Mutating a nanobody against a lipocalin-like domain-containing protein

The target was a lipocalin-like domain-containing protein from Nectriaceae.

Target sequence: MAAPAEKTITDFSGKWLLNKNLSDSSEPILALQGIGYLTRKGIGLASITIDVNQYNAPPKPPNTSTDVFTHVDITQTASGLSSTQENRCLDFEEREHSDWLFGAVKGRSRFITLDEVEDDFLKEGWLVEGEGKFIQSIAESVDNGWVATQIWGFEEIKGERRYVRHIVVTKGDKRVTAKLIYDYQG

Starting nanobody (VHH), numbered sequentially along the chain: QVQLVESGGGLVQAGGSLRLSCAASGFTLKNDLAWWYRQAPGKEREWVAAILSLGNATWYADSVKGRFTISRDNAKNTVYLQMNSLKPEDTAVYYCNVQQAIGLDDYDDYWGQGTQVTVSA

All structures and binding effects here were computed, and would need experiments to confirm them.

1. W59D changed a CDR2 tryptophan that lay against target G42, L45 and L81 and hydrogen-bonded to the backbone of target S79. In the prediction, the mutation appeared to compromise binding relative to the starting design, the initial reference. The variant could not be placed reliably on the target. A short, charged aspartate probably could neither cover this nonpolar patch nor reach the backbone as the indole had.

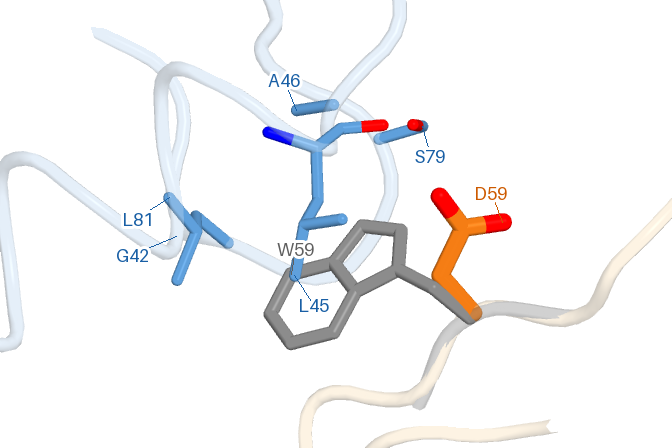
W59D, laid onto the reference pose, near target G42, L45, A46, S79 and L81, with the old side chain gray, the new one orange and target residues blue. These views use one predicted model apiece and draw its polar contacts as dashes; only those that persist from model to model count as bonds in the text.

2. Y107R replaced a CDR3 tyrosine that rested against target Y37. The binder carrying it roughly matched the reference in predicted binding. R107 still leaned on Y37 and also hydrogen-bonded to it, but binder L52 lost its contact with target L38. Arginine's flat guanidinium group can lie against an aromatic ring, so it may have stood in for tyrosine without a net gain. Y107 was kept.

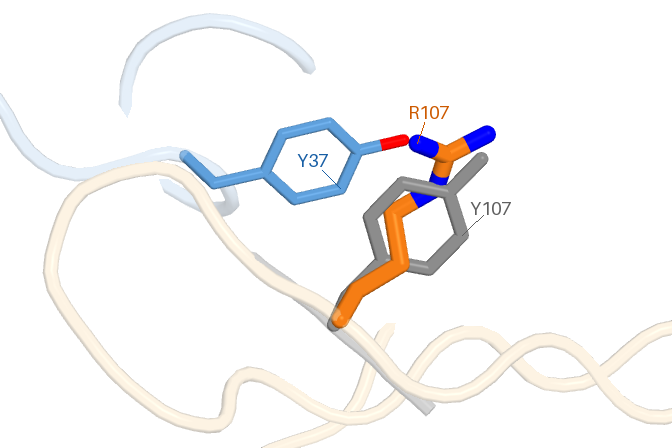
Y107R beside target Y37.

3. L33F put an aromatic ring in place of a CDR1 leucine that sat against target K41. The predicted affinity trailed that of the reference. No dependable binding arrangement emerged. Leucine can nestle against the hydrocarbon stem of a lysine, and the larger, more rigid ring may have fitted that space poorly.

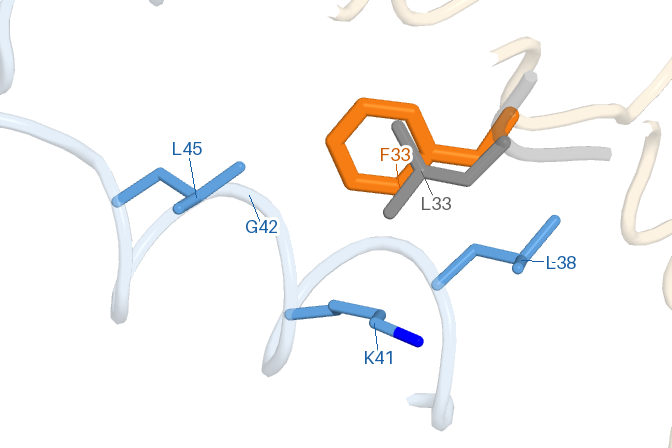
L33F with target L38, K41, G42 and L45.

4. D105E lengthened, by one methylene, the CDR3 side chain that formed a salt bridge with target R40. By the calculation, it appeared to weaken binding. The variant's position on the target was uncertain. Since the negative charge was preserved, the result suggested that aspartate's shorter reach or lower flexibility mattered too.

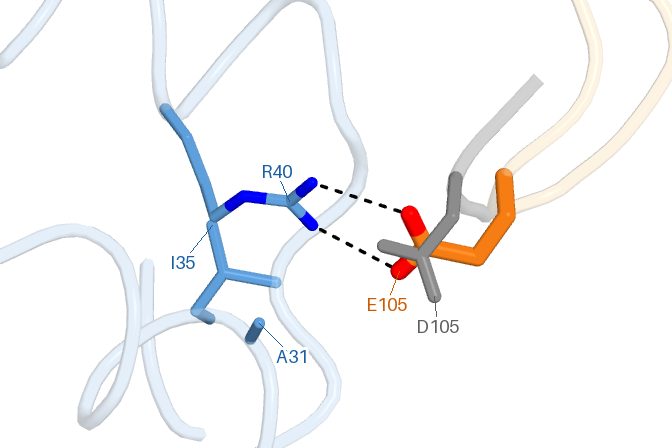
D105E with target A31, I35 and R40.

5. L33Y returned to the CDR1 leucine that contacted target K41. This variant fell far short of the reference in predicted binding. Again the complex could not be modelled with confidence. Tyrosine has the bulk of phenylalanine plus a hydroxyl, which may have added both crowding and the cost of burying a polar group.

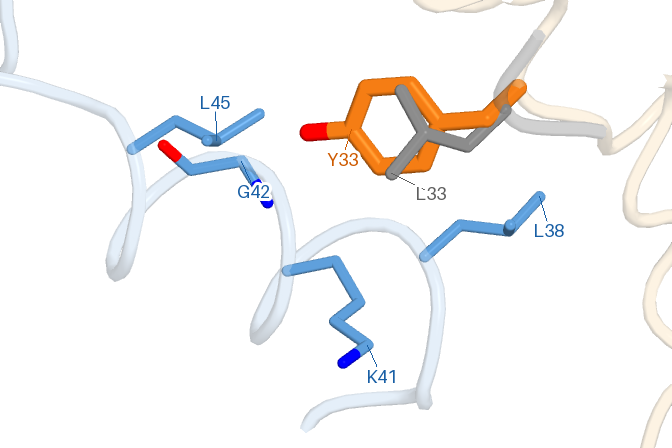
L33Y with target L38, K41, G42 and L45.

6. D32L exchanged a CDR1 aspartate, which only grazed target L38, for a hydrophobic residue. Its computed affinity was below that of the reference. The prediction did not settle on a trustworthy pose. A leucine beside a target leucine might seem a natural pairing, and the slight original contact did not explain the loss.

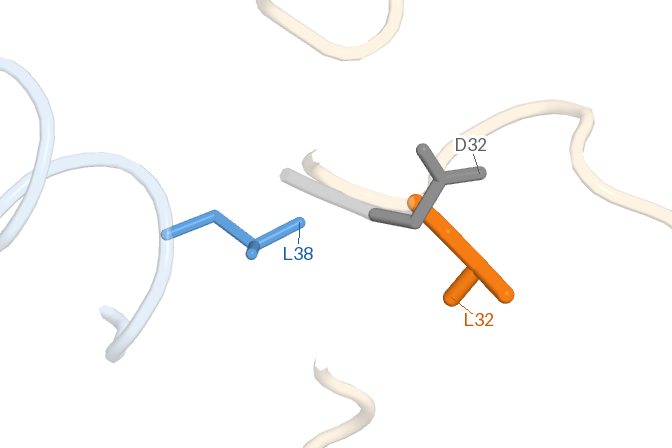
D32L, laid onto the reference pose, near target L38.

7. D32V placed a smaller, beta-branched residue at the same position on the fringe of target L38. In the model, the mutation appeared to be about neutral. V32 brushed L38 as lightly as the aspartate had. The charge therefore seemed dispensable, and the trouble with leucine more likely came from its size or shape than from hydrophobicity. D32 was retained.

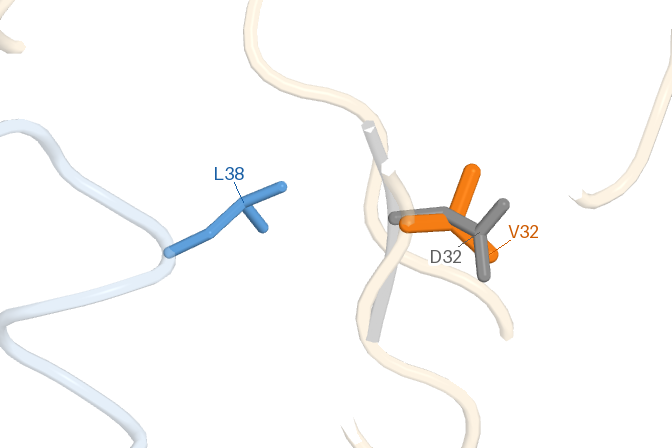
D32V near target L38.

8. A50W greatly enlarged a CDR2 alanine that made only marginal contact with target L45. The resulting binder was predicted to underperform the reference by a wide margin. It had no reliable placement on the target. Binder W35, W47 and W59 already met L45, so there was probably no room for another indole. A light contact did not necessarily mean an empty pocket.

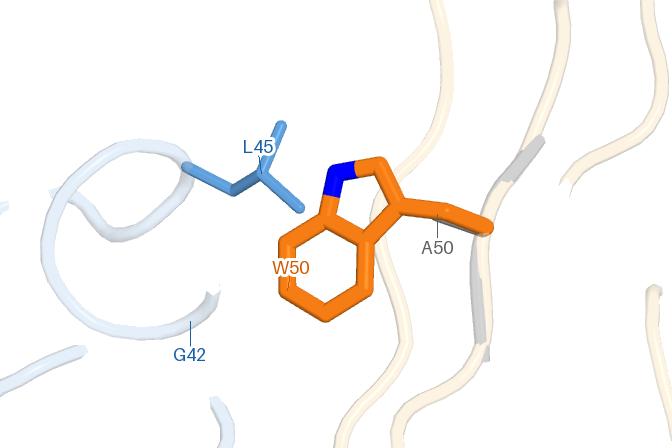
A50W, laid onto the reference pose, near target G42 and L45.

9. L104Q changed a CDR3 leucine that lay against target G34 and shared a backbone-to-backbone hydrogen bond with target Y37. The predicted affinity exceeded that of the reference. Q104 preserved the bond to Y37, and its backbone also hydrogen-bonded to target R40, while the G34 contact was no longer evident in this model. A flexible, polar side chain may have suited the backbone groups of this glycine-rich target loop and let CDR3 settle better. The L104Q variant became the reference.

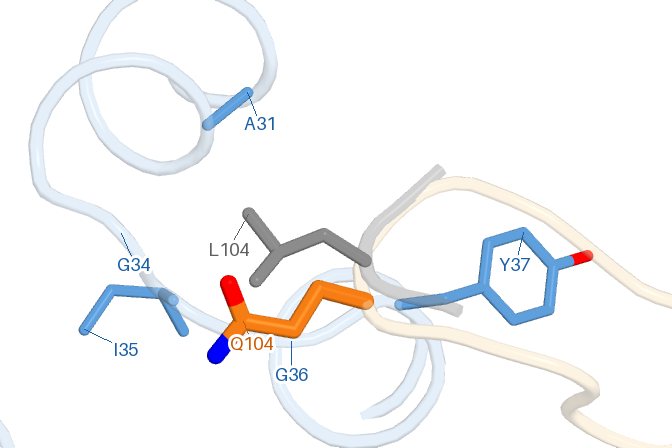
L104Q with target A31, G34, I35, G36 and Y37.

10. Q104W replaced the new glutamine, whose backbone bonded to target Y37 and R40. According to the calculation, it appeared to impair binding. W104 held on to the Y37 bond and pressed against target A31 and G36, but the bond to R40 was gone. The added nonpolar contact apparently did not make up for the polar interaction lost. Q104 stayed.

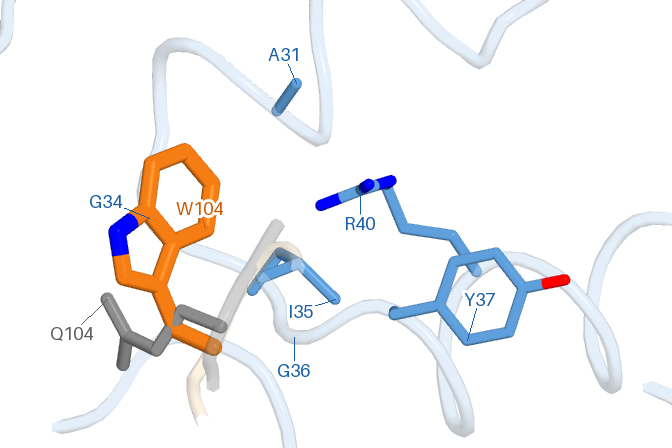
Q104W with target A31, G34, I35, G36, Y37 and R40.

11. L33K introduced a positive charge at the CDR1 leucine that rested on target K41. The variant performed far worse than the reference in predicted binding. No credible pose was obtained. Repulsion between the two lysines was a plausible cause. Together with the aromatic substitutions, this suggested that the site favored a moderately sized, uncharged aliphatic residue.

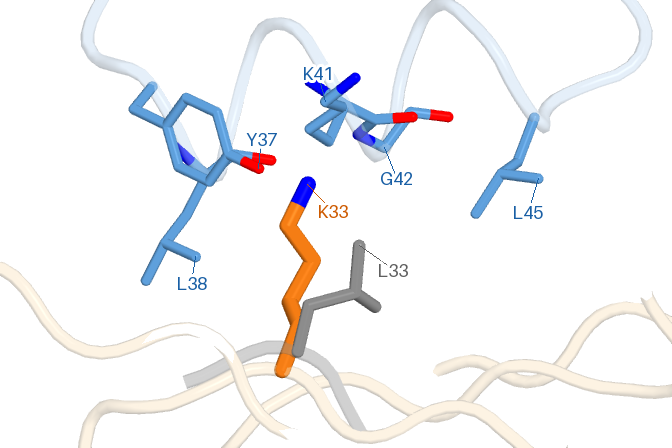
L33K, laid onto the reference pose, near target Y37, L38, K41, G42 and L45.

12. G55F added an aromatic side chain at a CDR2 glycine that had no consistent contact with the target. The computed affinity far exceeded that of the reference. F55 lay against target L81 and S82, on a strand, and target W100, in a loop. The ring probably extended the interface by burying nonpolar surface that glycine could not reach. The new reference carried L104Q and G55F.

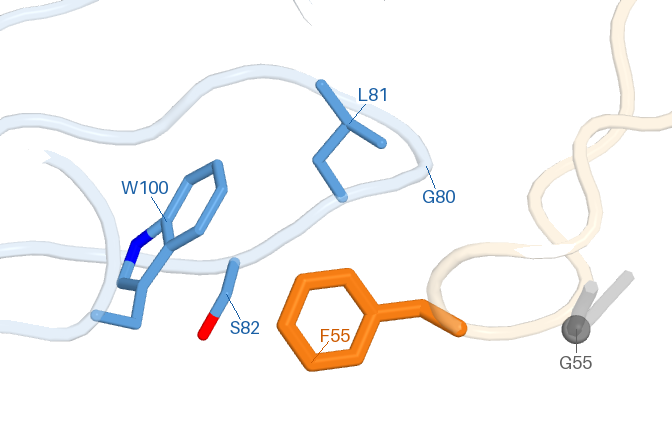
G55F with target G80, L81, S82 and W100.

13. D106E lengthened a CDR3 aspartate that did not regularly meet the target. In the prediction, it appeared to leave binding about the same. E106 made no lasting contact either. The same swap had been costly at neighboring binder position 105, probably because that side chain had a partner to align with and this one had none. D106 was kept.

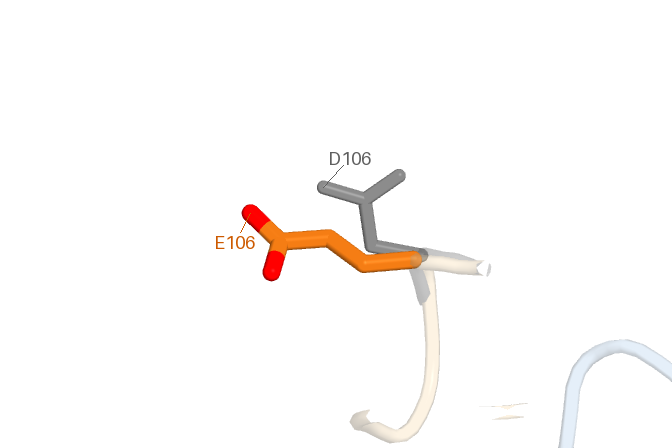
D106E, with no target residue close enough to be drawn.

14. D105I removed the CDR3 carboxylate that paired with target R40. The binder carrying it lagged far behind the reference in modelled binding. I105 only skimmed target Y37, and the salt bridge was lost. So was a hydrogen bond that binder Q104 made to the backbone of target A31 in the reference. With the D105E result, this suggested that aspartate supplied both the charge and the geometry that held this part of CDR3 in place.

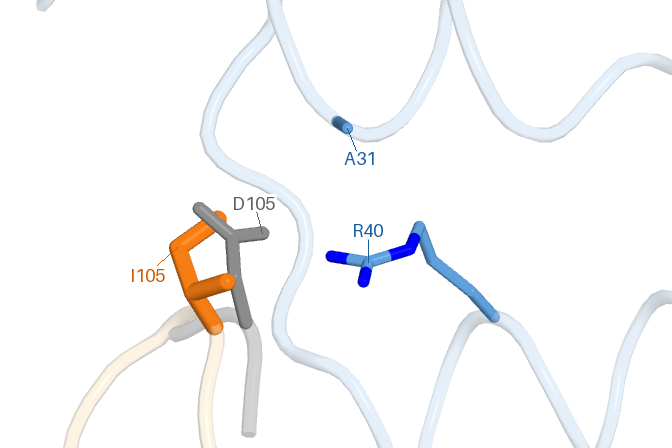
D105I with target A31 and R40.

15. A57G removed the methyl group of a CDR2 alanine that sat against target G80 and L81. The predicted affinity surpassed that of the reference. G57 itself made only faint contact with G80, but binder W59 gained a contact with G80, and binder W35 gained one with target K41. The smaller residue, or its freer backbone, may have let the two tryptophans seat more closely. A57G joined L104Q and G55F in the reference.

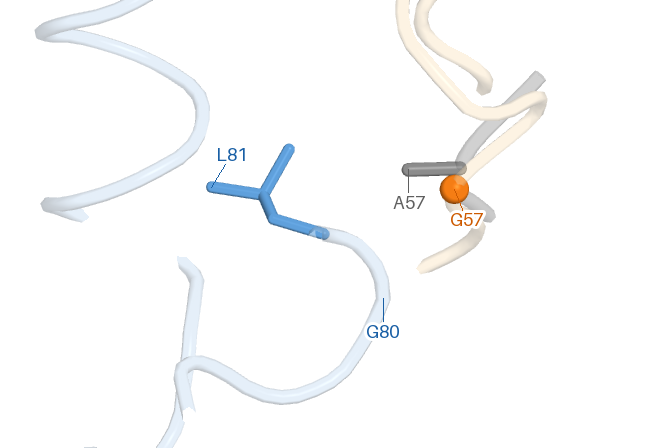
A57G with target G80 and L81.

16. F55G took away the CDR2 ring that contacted target L81, S82 and W100, leaving the other two mutations in place. By the calculation, it appeared to compromise binding severely. The restored glycine had no sustained contact with the target. The reversal supported the reading that the ring made a major contribution, which A57G could not replace. F55 was retained.

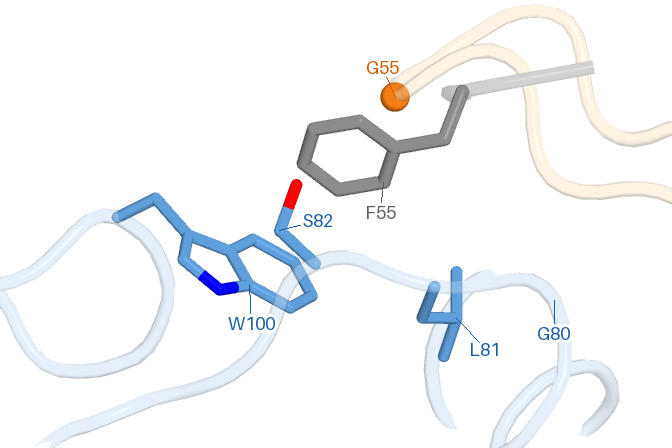
F55G with target G80, L81, S82 and W100.

17. Q99L changed a CDR3 glutamine that had hydrogen-bonded to target Y37 in the starting design but only grazed target Y37 and L38 in the reference. The variant was about level with the reference in predicted binding. L99 touched the same residues just as lightly, and binder W35 lost its contact with target K41. Neither side chain seemed to engage the target enough for polarity to matter much. Q99 was kept.

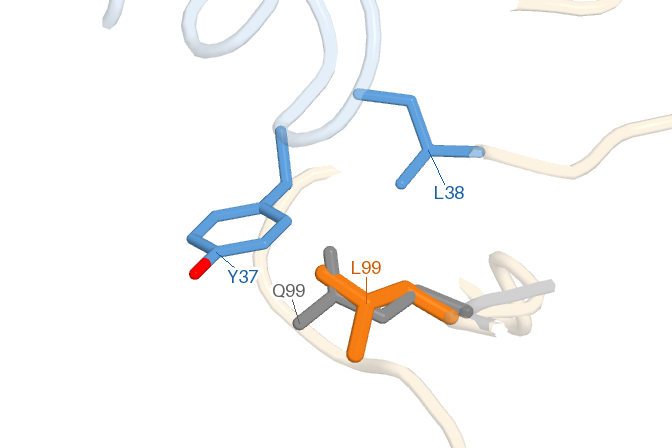
Q99L near target Y37 and L38.

The best design overall carried G55F, A57G and L104Q. It was predicted to bind far better than the starting nanobody, and its interface was modelled with confidence.

Final sequence: QVQLVESGGGLVQAGGSLRLSCAASGFTLKNDLAWWYRQAPGKEREWVAAILSLFNGTWYADSVKGRFTISRDNAKNTVYLQMNSLKPEDTAVYYCNVQQAIGQDDYDDYWGQGTQVTVSA

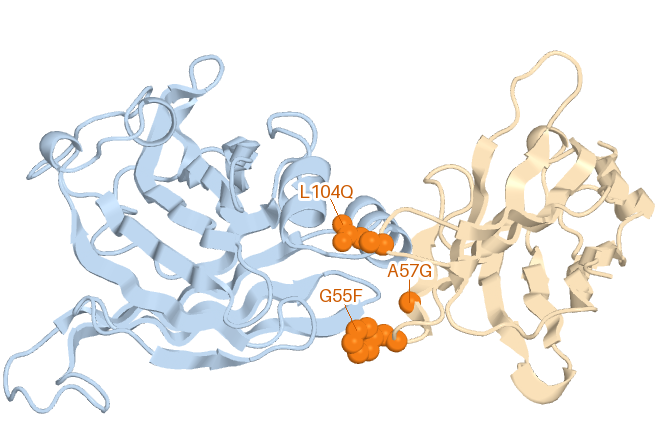
The whole final complex, with the target pale blue, the binder pale orange and the side chains that differ from the start as orange spheres.

The predictions favored a binder that covered the target's helical stretch from Y37 to L45 with closely fitted, largely nonpolar side chains. Binder L33 and W35 met target K41, binder W35 and W47 met target L45, binder L52 and A101 met target L38, and binder Y107 met target Y37. Of these, only positions 33 and 107 were varied: the first preferred leucine, while the second also accepted arginine.

Next to that helix, the target favored aromatic rings from CDR2. Binder W59 spanned target G42, L45, A46, G80 and L81 and bonded to the backbone of target S79. Binder F55, the source of the largest predicted gain, covered target L81, S82 and W100, with binder L54 also against W100. Between the two rings, glycine at binder position 57 did better than alanine.

Around target A31, G34 and R40, the predictions favored polar residues with suitable geometry. Binder D105 supplied the salt bridge to R40. Glutamine at binder position 104 outdid leucine and tryptophan, and in the final model it touched G34 and bonded to the backbones of target A31 and Y37.

The substitutions tried at binder positions 99 and 106, like valine at 32, made little difference. The predictions argued against aromatic rings or lysine at binder position 33, leucine at 32, tryptophan at 50 or 104, loss of the ring at 55 or 59, and either lengthening or neutralizing the aspartate at 105.